# Fitting a minibinder to a Bacillota effector-binding domain

How does a small helical protein cover a surface that is both oily and charged? This site on an effector-binding domain-containing protein from Bacillota mixes aromatic and aliphatic side chains with glutamates and lysines. Shielding the oily groups from water is generally favorable, while burying a charge without a partner is costly.

Target sequence: MDYIATIKELPKCIVYSKRLTVPNYDAYFDVIPAIGEQVTKKYPDLKCAKPEYCFIRYMDGEYKEKDINIEFCEAVEAMEEDFDDIVFKKMDSVQAVSVMHKGPYSELSKAYAFAFDWIEKNGYTVSDSPRENYIDGIWNKEDPKEWLTELQIPIITK

Starting 88-residue binder: MTKEEYVEKVEEILKGQIPEENVKELAKELKENIDDNELMFEYMRKAREKLKGKIDKKTLKKLQKAMRKYFGNSRLGRDLFYMILDLA

Modelled complex:
Amino acid sequence: MDYIATIKELPKCIVYSKRLTVPNYDAYFDVIPAIGEQVTKKYPDLKCAKPEYCFIRYMDGEYKEKDINIEFCEAVEAMEEDFDDIVFKKMDSVQAVSVMHKGPYSELSKAYAFAFDWIEKNGYTVSDSPRENYIDGIWNKEDPKEWLTELQIPIITK
Amino acid sequence: MTKEEYVEKVEEILKGQIPEENVKELAKELKENIDDNELMFEYMRKAREKLKGKIDKKTLKKLQKAMRKYFGNSRLGRDLFYMILDLA
């Protein structure tokens, strides 16, 4: 797979978020629908932002294969009160390196390796947790080769 | 695909696979709940009870295809899709 790094500005947005520790990468796809249901029950009229922006942040500062600390985020149209373990917050716009990964999630480590190497070689420093934005997946594409994930790594110039 | 077309497609897919009373109930409830996101999560939990272990992989793939077509790239569609991955 040939990766391409681009620099883009990630939007200022309002998100609801939930922090989780999952045992491995496979496990967090089991918990994502439960989060959506939890928020929908509390705020049935709350609408997703347009365009939709749903992502997971990696909170550990390093790559881990076990006991992974993540923050699930969904961009929404309105700020609401926090409840249970759901936090509403504003995310500032930020400059990020964007790498598109087409294919199964098991190959994402290649996209990360490319992105971090590119960042180092081009005079940038990682400024915040990487984000994975899931654009296409099993819910809309039957073939895993067609799944599309955008890796977004916030940066600053060195 | 319209709401009515999707409900009819689901009913057609399930016909002959589970008891007719359950097919009609699932189709009726889908039509009643499909416009309300919270009700759709609740509906899917009920549907799982009637379908899990009761349908074959061929039937599940037909339901998945219909669901992809109706819900498309919507966030609700993604969340609901994960609720039916393991029915067969």

All structures and binding effects here are computed, not measured. Each step makes one or more swaps in the current lead, the best design so far.

## Step 1: N73T and F81E

Problem: What do N73T, in a binder loop, and F81E, on helix 5, do together?

Solution: Predicted binding is greatly reduced, with no reliable placement of the binder. Originally, Asn73 hydrogen-bonds to target Asn140, and Phe81 rests against target Ile138 and Trp139. A carboxylate probably suits that oily patch poorly, though either swap could be responsible. The starting design remains the lead.

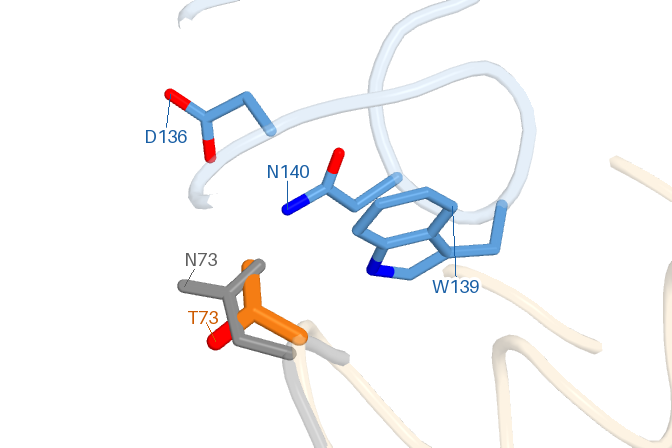
N73T is overlaid on the earlier pose near target Asp136, Trp139 and Asn140, with the old side chain gray, the new one orange and target residues blue. Each close-up shows one of several predicted models, with close polar atoms joined by dashes; a bond that most other predictions lack is treated as absent in the text.

## Step 2: F41Y and D79E

Problem: What happens with F41Y on helix 3 and D79E on helix 5?

Solution: The pair comes out ahead in the prediction and is kept. Tyr41 retains phenylalanine's contacts with target Gly36 and Glu37 and adds Pro33. Glu79 keeps target Pro33 and reaches Ile32, although it approaches the like-charged Glu74. Broader coverage of the target helix may outweigh that repulsion, but neither swap is tested alone.

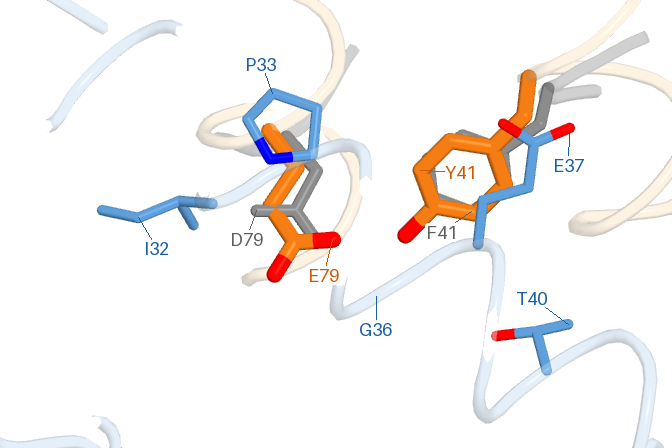
F41Y and D79E appear with target Ile32, Pro33, Gly36, Glu37 and Thr40.

## Step 3: N37E

Problem: How does N37E on helix 3 fare?

Solution: It outperforms the current lead in silico and replaces it. Binder Asn37 only grazes target Thr40, whereas the longer glutamate hydrogen-bonds to it, a plausible source of the gain. The salt bridge to target Glu74 also passes from binder Arg75 to Arg78.

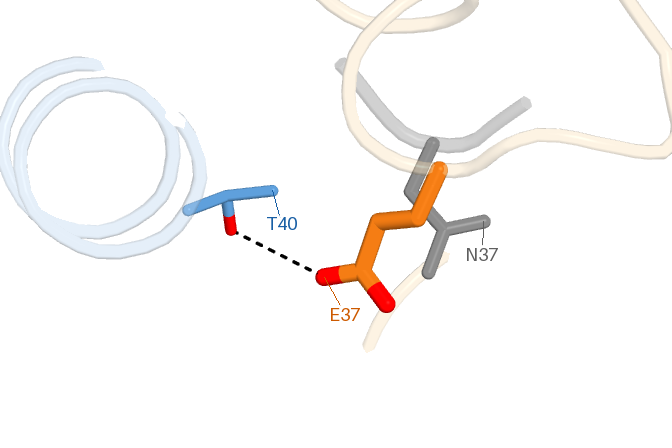
N37E appears beside target Thr40.

## Step 4: I13V, E38A and M81 in place of Phe81

Problem: What follows from I13V on helix 1, E38A on helix 3 and F81M on helix 5?

Solution: Predicted binding is improved, and all three carry forward. Binder position 13 has no lasting target contact either way. Ala38 still touches target Thr40 and Lys41, and flexible, nonpolar Met81 still covers target Ile138 and Trp139. Binder Arg75 gains a hydrogen bond to target Tyr16, but the contacts single out no swap.

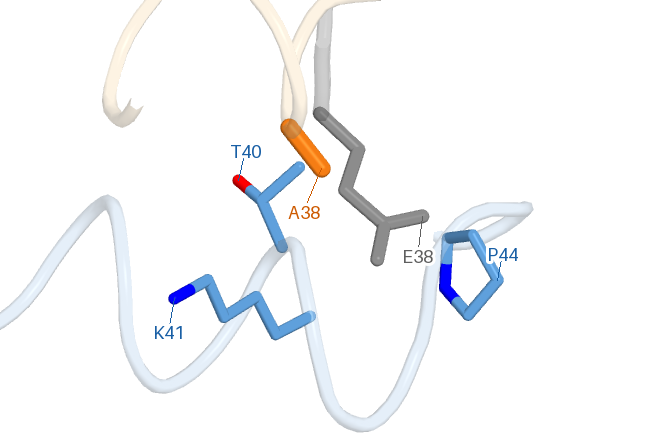
E38A is shown with target Thr40, Lys41 and Pro44.

## Step 5: M83H

Problem: What does M83H do on helix 5?

Solution: It is predicted to destabilize the complex greatly and is dropped. Met83 lies against target Pro33, while the more polar histidine finds no steady partner. Binder Tyr41 also loses that proline, and Ala38 loses target Thr40 and Lys41, suggesting that the disturbance spreads to helix 3.

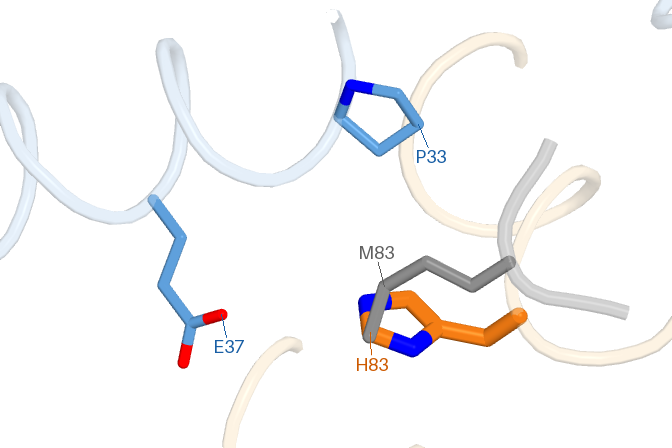
M83H is shown with target Pro33 and Glu37.

## Step 6: S74A

Problem: What happens when S74A removes a hydroxyl from a binder loop?

Solution: The variant is far inferior by the score, so serine stays. Both residues merely brush target Glu52, which leaves the drop unexplained locally. Elsewhere, binder Arg75 loses its bond to target Tyr16, and binder Ala38 leaves target Thr40 and Lys41. Serine may help shape the loop.

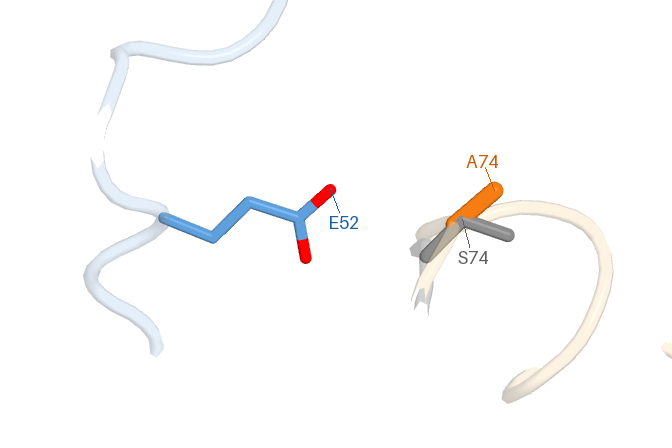
S74A appears beside target Glu52.

## Step 7: R68Q, M83A and L85R

Problem: How do R68Q on helix 4, M83A on helix 5 and L85R in the following loop combine?

Solution: They come out far behind in the prediction and are discarded. Arg68 hydrogen-bonds to the target's Ile138 backbone and lies along Trp139, Asn140 and Glu142, of which glutamine keeps only Asn140. Ala83 still touches target Pro33. Arg85 keeps target Phe29 and trades Ile138 for salt bridges to Asp26 and Asp30. New salt bridges evidently do not guarantee a net gain.

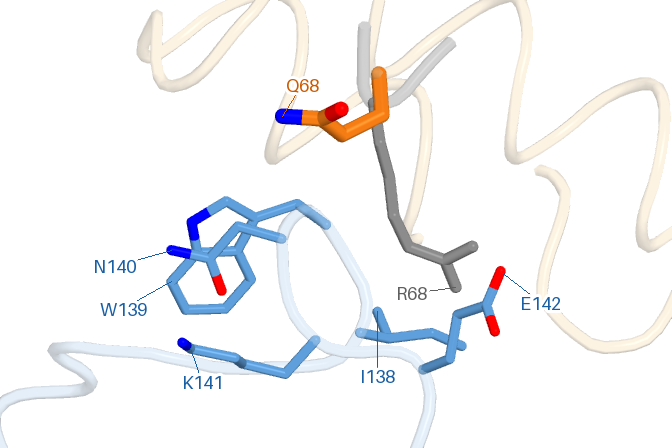
R68Q is shown with the target stretch from Ile138 to Glu142.

## Step 8: G77I

Problem: What comes of adding a side chain to helix 5 with G77I?

Solution: It underperforms heavily in silico, and glycine stays. Isoleucine presses against target Trp139, which glycine scarcely reaches, but binder Ala38 loses target Thr40 and Lys41. The added bulk may shift how the binder sits.

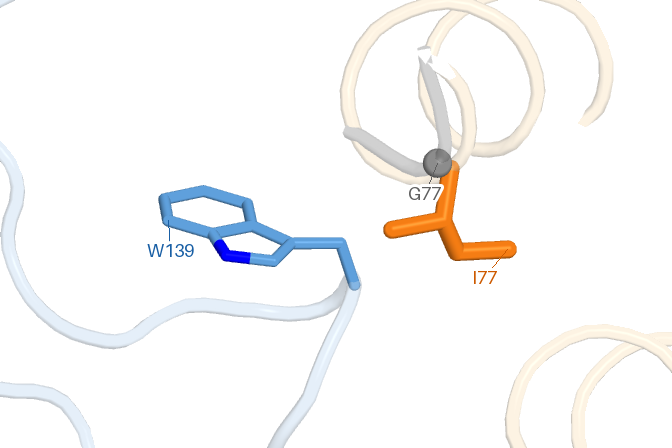
G77I appears beside target Trp139.

## Step 9: R45L and S74R

Problem: What results from R45L on helix 3 with S74R in the loop?

Solution: Predicted binding is sharply reduced, and neither is kept. Arg45 forms a salt bridge with target Glu37 that leucine cannot make. Arg74, like serine, hardly engages target Glu52. The lost charge pair may matter, but replacing Ser74 could be enough by itself.

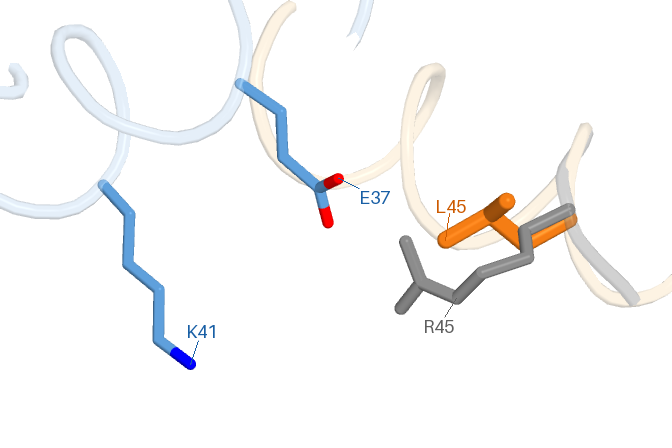
R45L is shown with target Glu37 and Lys41.

## Step 10: L85V

Problem: How does L85V, in the loop after helix 5, compare?

Solution: It is predicted to stabilize the complex and joins the current lead. Valine touches target Phe29 and Ile138 just as leucine does, so the contacts do not explain the gain. The smaller side chain may simply fit more comfortably.

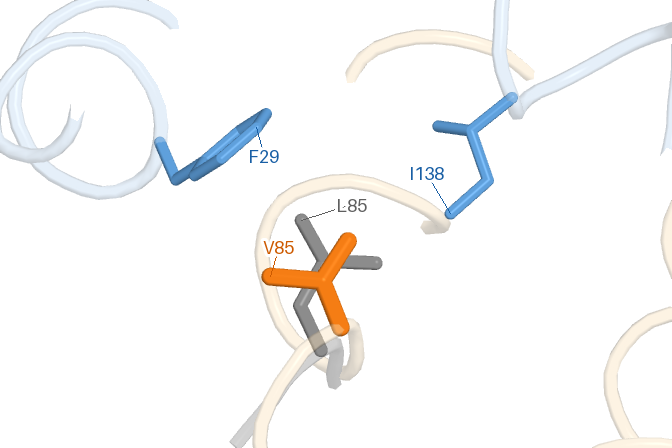
L85V appears with target Phe29 and Ile138.

## Step 11: S74V

Problem: What does the branched side chain of S74V do in the loop?

Solution: It comes out behind in the prediction and is set aside. Contact with target Glu52 stays marginal, while binder Arg75 loses target Tyr16 and binder Ala38 loses target Lys41. Alanine and valine both lack serine's hydroxyl, so that group may matter more than size.

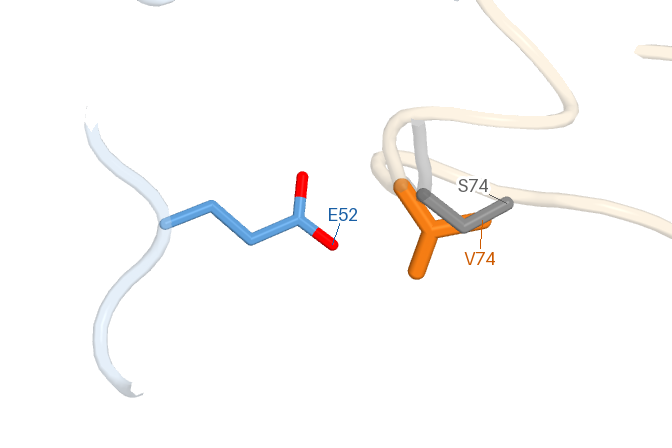
S74V is shown beside target Glu52.

## Step 12: Y41R, R45H and E79W

Problem: What happens with Y41R and R45H on helix 3, plus E79W on helix 5?

Solution: The trio is far inferior by the score and is dropped. Arg41 gives up tyrosine's contacts with target Pro33 and Gly36 and only skims Glu37. His45 hydrogen-bonds to that glutamate in place of a salt bridge. Trp79 removes a repulsion with target Glu74 and trades Ile32 for Gly36. Poorer coverage of the target helix is a plausible cause, though the swaps cannot be separated.

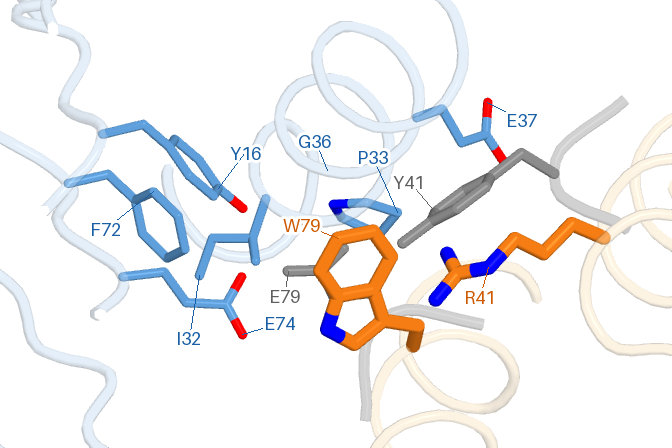
E79W and Y41R appear with target residues including Ile32, Pro33, Gly36, Glu37 and Glu74.

## Step 13: E42D, K61Y and M81Q

Problem: How do E42D, K61Y and M81Q, on helices 3, 4 and 5, fare?

Solution: They underperform severely in silico, giving no dependable bound arrangement, so the current lead stands. There, Glu42 pairs with target Lys41, Lys61 grazes target Glu142, and Met81 covers target Ile138 and Trp139. As in step 1, a polar residue at binder position 81 is a suspect, but it does not arrive alone.

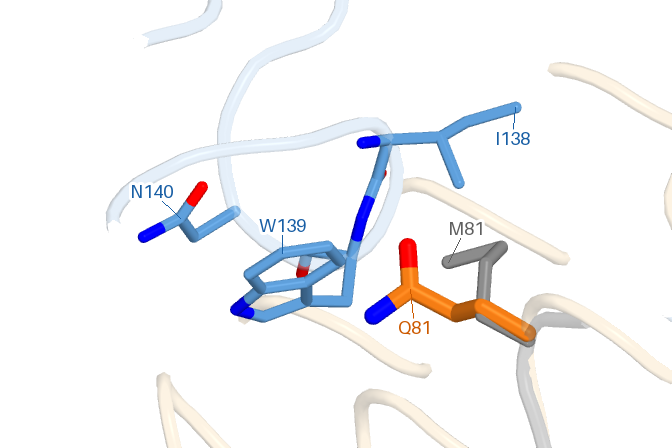
M81Q is overlaid on the earlier pose near target Ile138, Trp139 and Asn140.

## Step 14: N73V and Y82L

Problem: What do N73V in the loop and Y82L on helix 5 change?

Solution: Predicted binding is greatly reduced, and both are rejected. Val73 touches target Asn140 but cannot reproduce asparagine's hydrogen bonds to it and Trp139. Tyr82 spans from target Phe29, Ile32 and Pro33 to Ile138 and Trp139, whereas leucine reaches only the first group. Either loss could contribute.

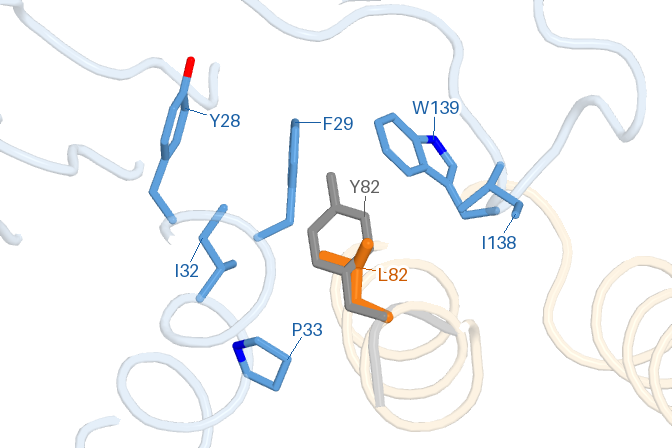
Y82L is shown with target Tyr28, Phe29, Ile32, Pro33, Ile138 and Trp139.

## Step 15: E37I, R45Y and R68I

Problem: What follows from E37I and R45Y on helix 3 with R68I on helix 4?

Solution: The set comes out far behind in the prediction and is not kept. Binder Ile37 preserves contact with target Thr40. Tyr45 touches target Glu37 without a salt bridge, and Ile68 retains only target Asn140, losing the bond to the Ile138 backbone. Together, these contacts seem a poor substitute for the arginines' polar bonds.

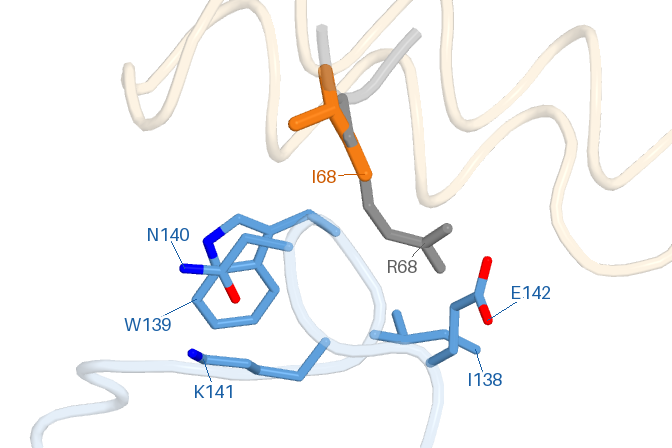
R68I appears with the target stretch from Ile138 to Glu142.

## Step 16: R75S and R78G

Problem: What happens when R75S and R78G shorten two side chains on helix 5?

Solution: The variant is far inferior by the score, its placement is uncertain, and the current lead stays. Arg75 hydrogen-bonds to target Tyr16 and Thr40. Arg78 pairs with target Glu52 and Glu74 and lies against Cys54 and Trp139. Removing both probably leaves this acidic region without its partners.

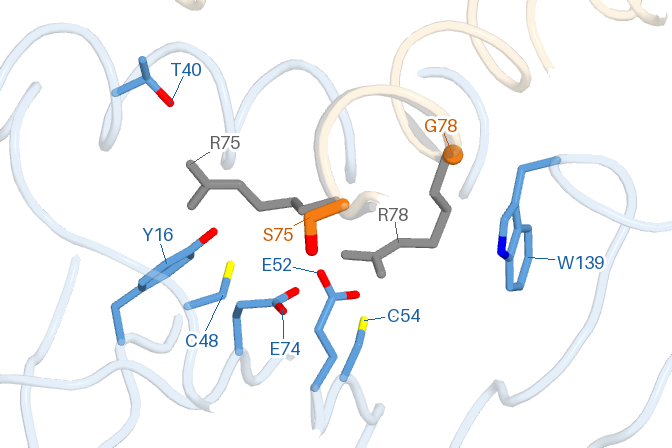
R75S and R78G are overlaid on the earlier pose with target Tyr16, Thr40, Cys48, Glu52, Cys54, Glu74 and Trp139.

## What this target wants

The best design is the one from step 10, carrying I13V, N37E, E38A, F41Y, D79E, F81M and L85V. It comes out far ahead of the start in the prediction, with a confidently modelled interface.

Final sequence: MTKEEYVEKVEEVLKGQIPEENVKELAKELKENIDDEALMYEYMRKAREKLKGKIDKKTLKKLQKAMRKYFGNSRLGRELMYMIVDLA

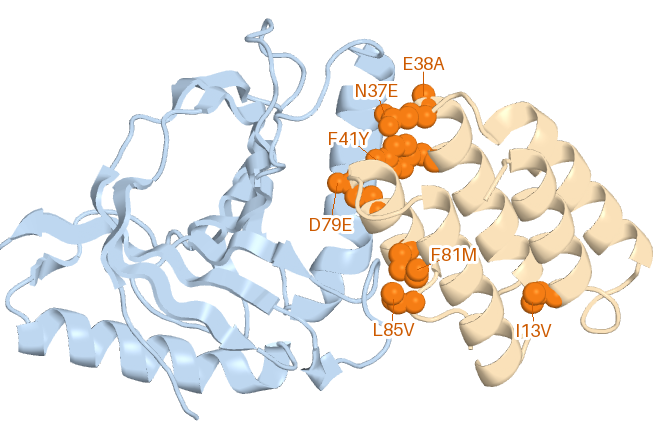
The final complex shows the target in pale blue, the binder in pale orange and side chains changed from the start as orange spheres.

The predictions favor nonpolar coverage of target Phe29, Ile32, Pro33, Ile138 and Trp139. The binder supplies it through a long aromatic at 82, methionines at 81 and 83, a compact valine at 85 and tyrosine at 41.

Around that patch, they favor matched polar partners: binder Arg75 and Arg78 near target Glu52 and Glu74, binder Arg68 and Asn73 along the target's Ile138 loop, and binder Arg45 opposite target Glu37. Binder glutamates at 37 and 42 meet target Thr40 and Lys41. Many of these preferences are inferred from combined swaps.

The predictions argue against isoleucine's bulk at binder Gly77, histidine at 83, replacing Ser74 and, less directly, polar side chains at 81 or removing the interface arginines.